The target was a bacterial nucleotidyltransferase domain-containing protein: MNIDELKKRLQPVFKKHNIEKVILFGSFARGEASRRSDIDLILVQNTKLRFLDRYDDVLPSFSRALPEWDVDLLIYTPAELKKISNRHFIRQALKEGKVLYESQ

The starting design was an 81-residue minibinder: MNKYDVLYRFMLKIISKYFDDELKEFFEEAIKQFSDKIKELFFDEVVEGFYNGDDDYEIQSQLLENILKEYLELQKKEEEQ

Predicted complex (target, then binder):
Amino acid sequence: MNIDELKKRLQPVFKKHNIEKVILFGSFARGEASRRSDIDLILVQNTKLRFLDRYDDVLPSFSRALPEWDVDLLIYTPAELKKISNRHFIRQALKEGKVLYESQ
Amino acid sequence: MNKYDVLYRFMLKIISKYFDDELKEFFEEAIKQFSDKIKELFFDEVVEGFYNGDDDYEIQSQLLENILKEYLELQKKEEEQ
């Protein structure tokens, strides 16, 4: 799995679920991924769903697109990401991450 | 893919990077005991604290430990019914 293949597999998921931005971080973003690495993503979703319901919304689509991979997802609204963007973990993920997708 | 497993792995990464090994082991052992009902309640509360809480890791560590203790007690009460 390389980043270009990952983009291709996930683009229908992003469109279906009103995802406006996706940041890839962790080992895949650093070029250090193995066949057993998790795929680490921050999803910026335009949604009114409460936090846990967002996972119920998107995970079936991720399971279909990436059946052999474990994904680690952080799912925020745009307002939530702005509020927490200065937190240490989020700052580091944004600094080290690569924008995998951004809607217009 | 199971939402509780996704959230567990995310929390474990944060805990492993920023919190001490004793709290990490406590988190791992507590989650093993939680039913899905208790996991739902636990993660719903932890996310609230994570979004709205202080960026001070000592405060976040204490909050997580206290929340883990509360939900272990709740799990124990449900098993006794």

The site on the target combined a hydrophobic surface (F51, L52, Y55, L59, L74, F89), an acidic cluster (D38, D40, D72) and several basic residues (R50, K83, R87). The binder met it mainly through helices 1 and 3. All structures and changes in binding described here were computed, and none was measured. Each variant was made from the best binder so far, termed the parent.

## Variant 1

The binder edits were I to R at position 14 and Y to K at position 51. I14, in helix 1, had touched target F89, while Y51, in helix 3, had lain against target F51, Y76, E80 and I84. The predicted effect on binding was detrimental, and the parent was kept. R14 still reached F89, but K51 retained only F51, suggesting that lost packing contributed.

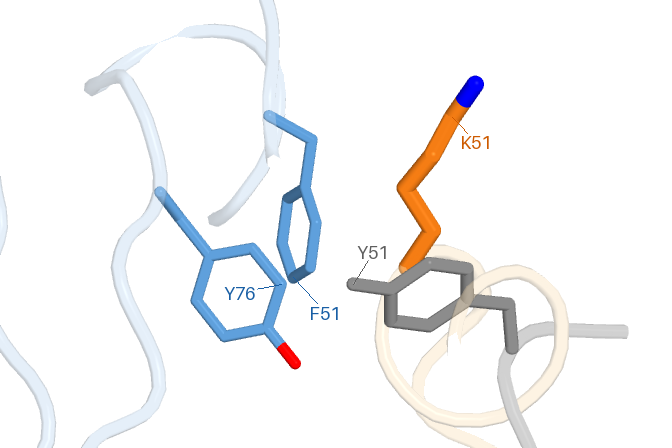
Y to K at position 51 near target F51 and Y76, with the old binder overlaid on the new pose (old side chain gray, new orange, target blue). Each close-up shows one of several predicted models, with close polar atoms joined by dashes; the text counts only contacts that most of the models share.

## Variant 2

This variant combined V to I at position 6, F to M at position 10, K to Y at position 17 and G to A at position 53. On the target, binder V6 had contacted Y55, L59, D72 and L73, and binder F10 had contacted L74 and F89. K17 had grazed target Q92, and the G53 backbone had hydrogen-bonded to target R87. Compared with the parent, the variant gained predicted affinity, and all four edits were carried forward. I6 and A53 kept the same partners, M10 added target D72, and Y17 rested on target H88, F89 and Q92. Broader packing along helix 1 may have helped, although no edit was isolated.

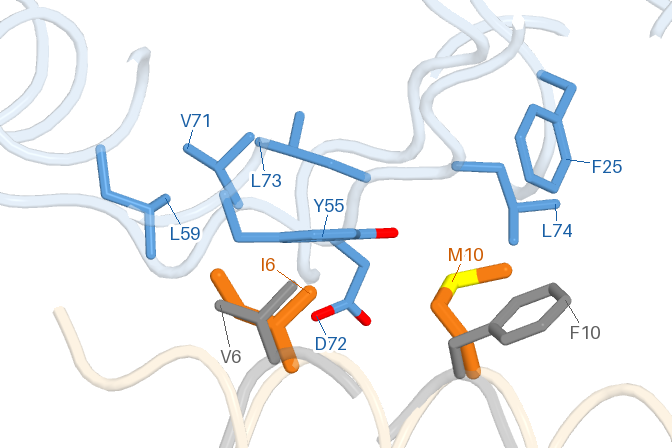
V to I at position 6 and F to M at position 10, near target Y55, L59, D72 and L74.

## Variant 3

The edits were K to E at position 3, K to Q at position 13, E to Q at position 40 and F to L at position 50. K3 had formed a salt bridge with target D56, and K13 with the whole acidic cluster. E40 had touched target L52, and F50 had brushed target Y76 and R87. Once edited, the binder was expected to grip far more loosely, and it was discarded. No reliable pose emerged, but removing two lysines that faced acids was a plausible cause.

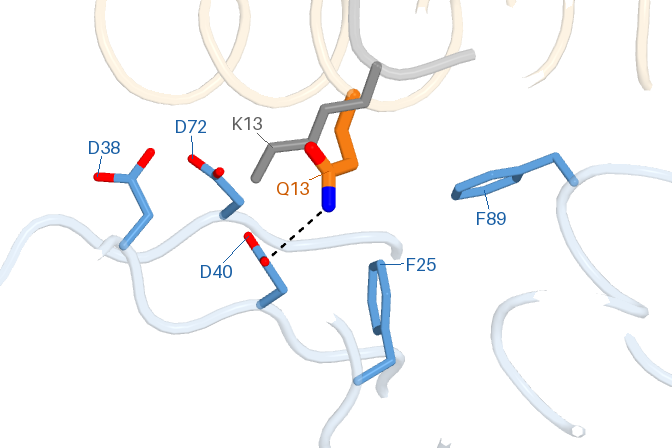
K to Q at position 13, with target D38, D40 and D72.

## Variant 4

The sole edit, V to H at position 47, replaced a helix 3 residue that had touched target F51. The prediction marked this as probably a better binder, and it became the parent. H47 contacted both F51 and target Y76, so its ring apparently spanned two aromatic residues that valine could not bridge.

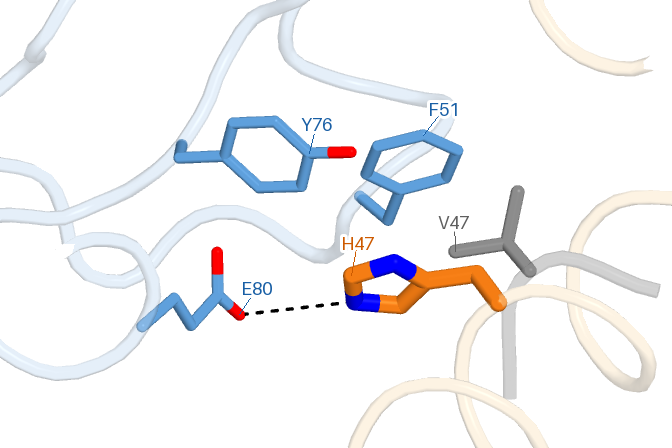
V to H at position 47, with target F51, Y76 and E80.

## Variant 5

Helix 3 received D to Q at position 44 and F to Y at position 50. D44 had paired with target R50 and touched L52, while F50 had contacted target I84 and R87. The main finding was a stronger modelled interaction, and both edits were retained. Q44 traded the salt bridge for hydrogen bonds to R50 and the L52 backbone, packing against both residues. Y50 kept the earlier contacts, making glutamine the likelier, though unproven, contributor.

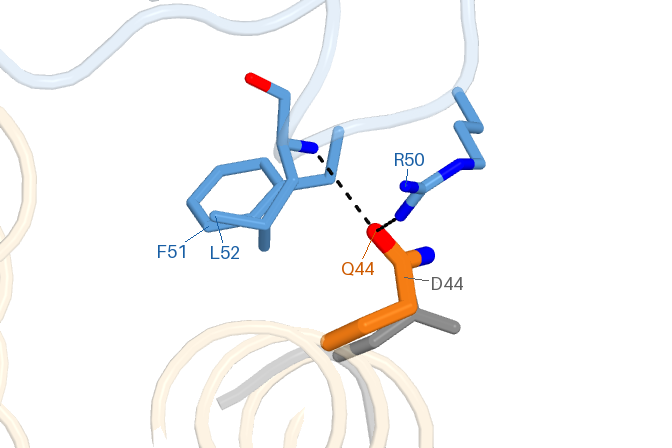
D to Q at position 44, with target R50, F51 and L52.

## Variant 6

The edits were Y to I at position 51 and D to E at position 56. Y51 had contacted target E80, K83 and I84, whereas loop residue D56 had lacked a steady partner. The net result was poorer predicted binding, and the parent stood. I51 exchanged K83 for target Y76, and E56 reached target R87 and H88. Either edit could have been responsible.

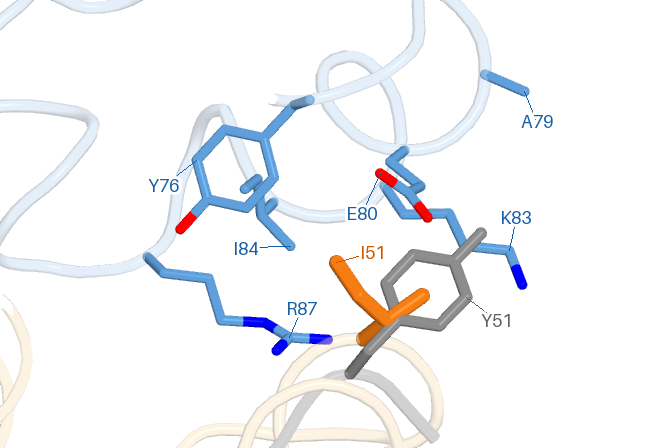
Y to I at position 51, with target Y76, E80, K83 and I84.

## Variant 7

Helix 1 received K to R at position 3, R to K at position 9, I to L at position 14 and Y to L at position 17. K3 had paired with target D56, and R9 with target D38 and D72. I14 had touched target L74 and F89, and Y17 target H88. The computed effect was strongly unfavorable, and the edits were dropped. R3 gained a salt bridge to target D53 and L17 added F89, but K9 lost D38 and L14 only skimmed F89. These losses perhaps outweighed the gains.

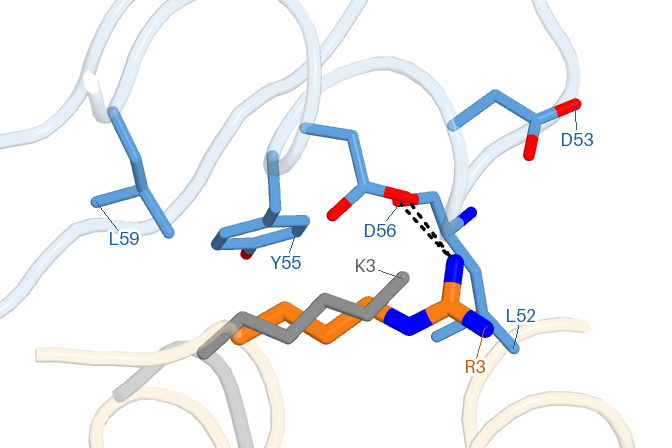
K to R at position 3, with target L52, D53, Y55 and D56.

## Variant 8

This variant carried I to H at position 14, H to L at position 47, Y to E at position 51 and D to E at position 55. The old residues' target partners had been, respectively, L74 and F89; F51 and Y76; E80, K83 and I84; and R87. Relative to the parent, which was kept, predicted affinity fell sharply. H14 lost L74, L47 lost Y76, and E51 paired with K83 but lay near E80. Thinner packing and charge repulsion probably both mattered.

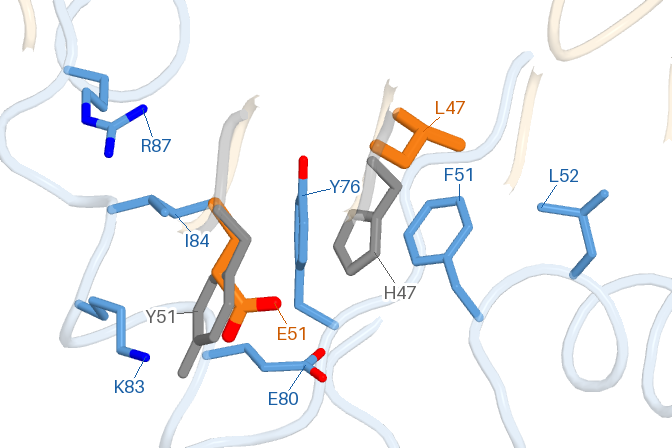
Y to E at position 51 and H to L at position 47, with target F51, Y76, E80 and K83.

## Variant 9

The edits were L to D at position 7, R to Y at position 9, H to W at position 47 and N to Y at position 52. L7 had nestled against target F51, L52 and Y55, and R9 had paired with target D38 and D72. H47 had spanned target F51 and Y76, while N52 had scarcely reached target K83. With these edits, the binder was predicted to hold far more loosely and was set aside. Its placement was uncertain, but a charge on the hydrophobic surface and the removal of arginine were likely liabilities.

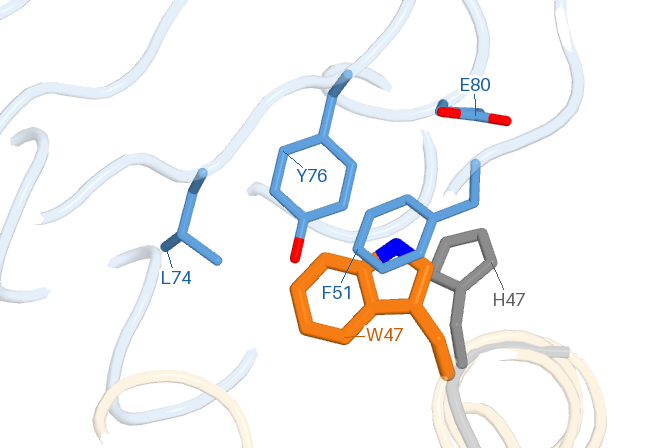
H to W at position 47, overlaid on the parent's pose, with target F51 and Y76.

## Variant 10

M to L at position 1 accompanied N to W at position 52. M1 had touched target F62, S63 and V71, and N52 had grazed target K83. The model indicated a probably much worse binder, and neither edit was kept. L1 exchanged V71 for target L59, and the W52 backbone bonded to target R87. Binder K3 and L7 both lost target L52, hinting at a shift of helix 1.

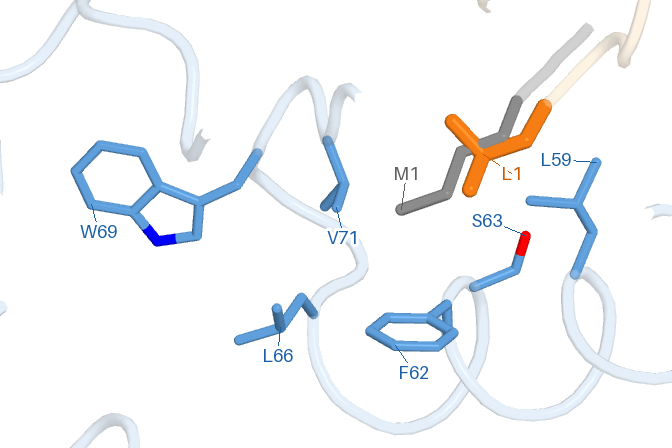
M to L at position 1, with target L59, F62, S63 and V71.

## Variant 11

M to L at position 10 altered a residue that had contacted target F25, D72 and L74. The essential result was a weaker predicted interaction, so methionine stayed. L10 gained target L73 but lost F25, and binder I6 lost D72 and L73. The branched side chain may have fitted less well than flexible methionine.

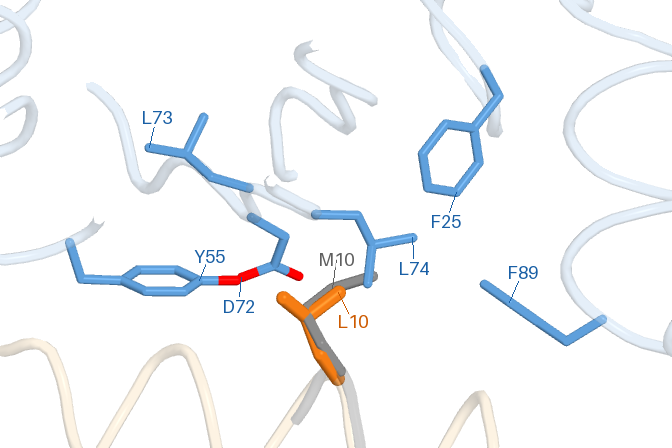
M to L at position 10, with target F25, D72, L73 and L74.

## Variant 12

L to F at position 63 changed a helix 4 residue with no persistent target contact. Overall, computed binding was poorer, and leucine was retained. F63 also lacked a partner, and mixed changes elsewhere offered no clear explanation.

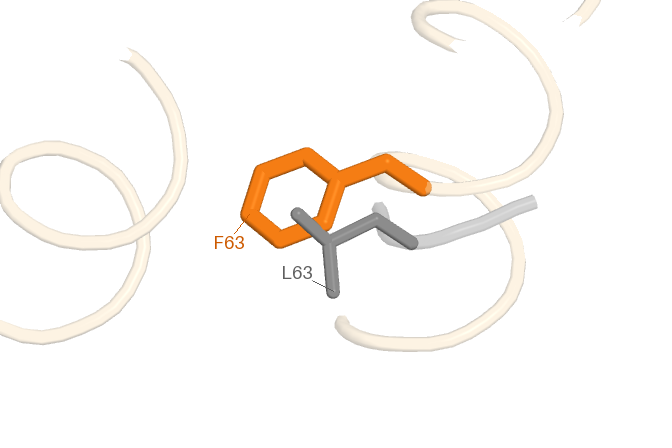
L to F at position 63, with no target residue close enough to draw.

## Variant 13

E to L at position 78 changed another helix 4 residue without a steady target partner. Its modelled effect was detrimental, and it was not adopted. L78 likewise stayed off the target. Helix 1 lost some contacts, but why remained unclear.

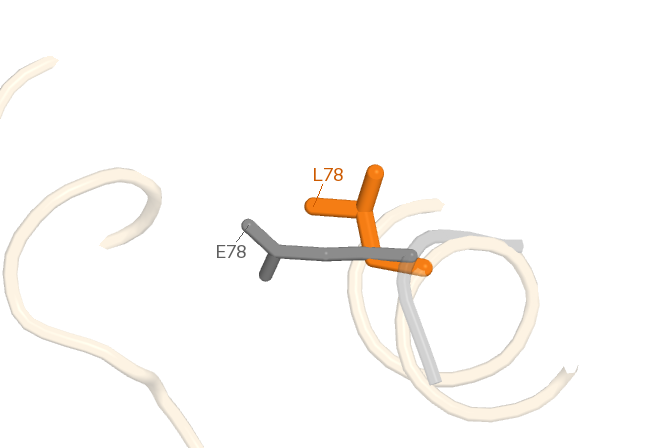
E to L at position 78, with no target residue nearby.

## Variant 14

The edits were K to W at position 3 and M to S at position 10. K3 had touched target L52 and Y55 and paired with D56, while M10 had contacted target F25, D72 and L74. Against the parent, the variant showed a large predicted loss of affinity and was abandoned. No dependable pose was obtained, but removing a salt bridge and a long nonpolar side chain together could account for the loss.

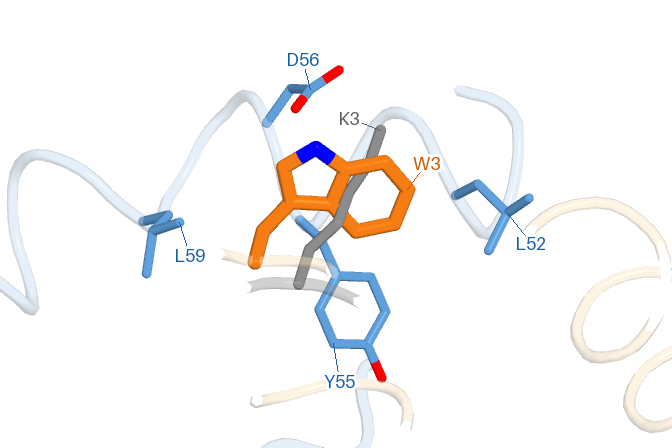
K to W at position 3, with target L52, Y55 and D56.

## Variant 15

This variant combined I to V at position 6, M to R at position 10, K to R at position 13 and Y to T at position 51. I6 and M10 had covered the target strand from D72 to L74, K13 had paired with target D40 and D72, and Y51 had touched target E80, K83 and I84. The edited binder was expected to grip much less tightly, leaving the parent in place. R13 preserved the salt bridges, but V6 lost D72, R10 kept only L74, and T51 made just a backbone bond to target R87. Reduced packing was the likely cost.

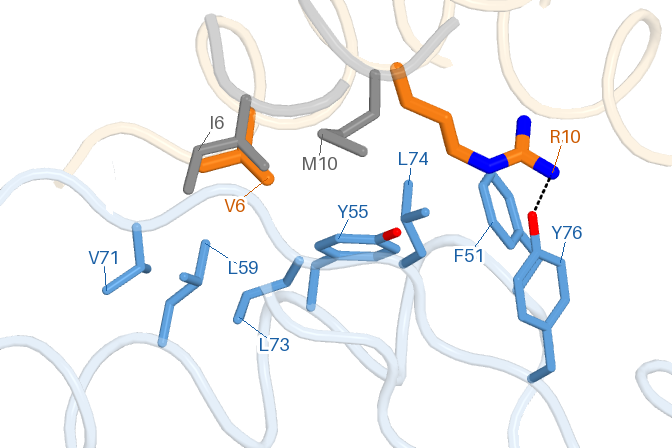
I to V at position 6 and M to R at position 10, with target Y55, L59, L73 and L74.

## Variant 16

D to E at position 56 was made alone, at a binder loop residue with no steady target contact. The outcome was much poorer predicted binding, and the edit was rejected. E56 touched target H88 and bonded to its backbone, but helix 1 lost contacts with target F51, L52 and L74. The new loop contact may have displaced the binder, and this edit might also explain variant 6.

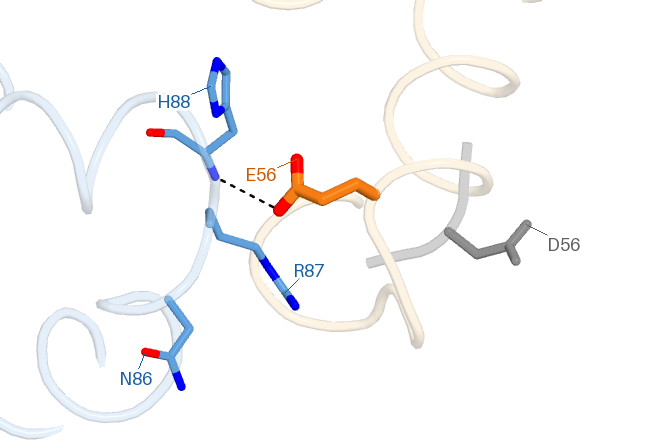
D to E at position 56, with target N86, R87 and H88.

## The resulting design

Variant 5 was the best design, with predicted binding far better than that of the start. It carried I6, M10, Y17, Q44, H47, Y50 and A53 as its new residues.

Its sequence was: MNKYDILYRMMLKIISYYFDDELKEFFEEAIKQFSDKIKELFFQEVHEGYYNADDDYEIQSQLLENILKEYLELQKKEEEQ

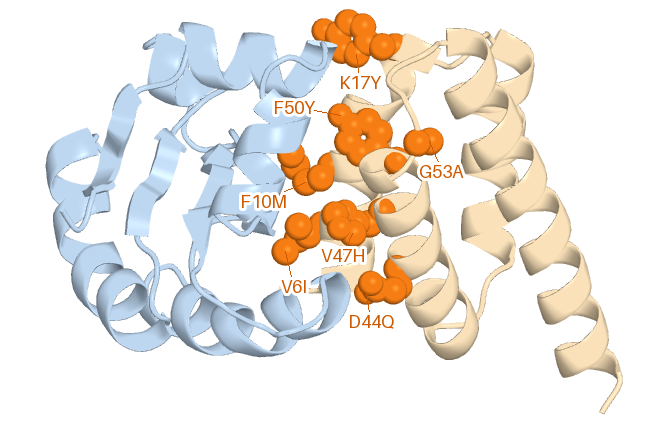
The final complex, with the target pale blue, the binder pale orange and the side chains that differ from the start as orange spheres.

The predictions favored a binder whose helix 1 laid nonpolar I6, L7, M10 and I14 on the hydrophobic surface, with methionine preferred to leucine at position 10. Basic K3, R9 and K13 met the target's acids, and Y17 rested on target H88. In helix 3, they favored histidine over valine at position 47, against target F51 and Y76, alongside a hydrogen-bonding Q44 and aromatic residues at positions 50 and 51. Apart from those at positions 10 and 47, these preferences rested on grouped edits and modelled contacts.

The predictions disfavored variants that removed the basic side chains or put charges at the nonpolar positions. They also disfavored glutamate at binder position 56, despite its added contacts, and both helix 4 edits, although neither residue steadily touched the target.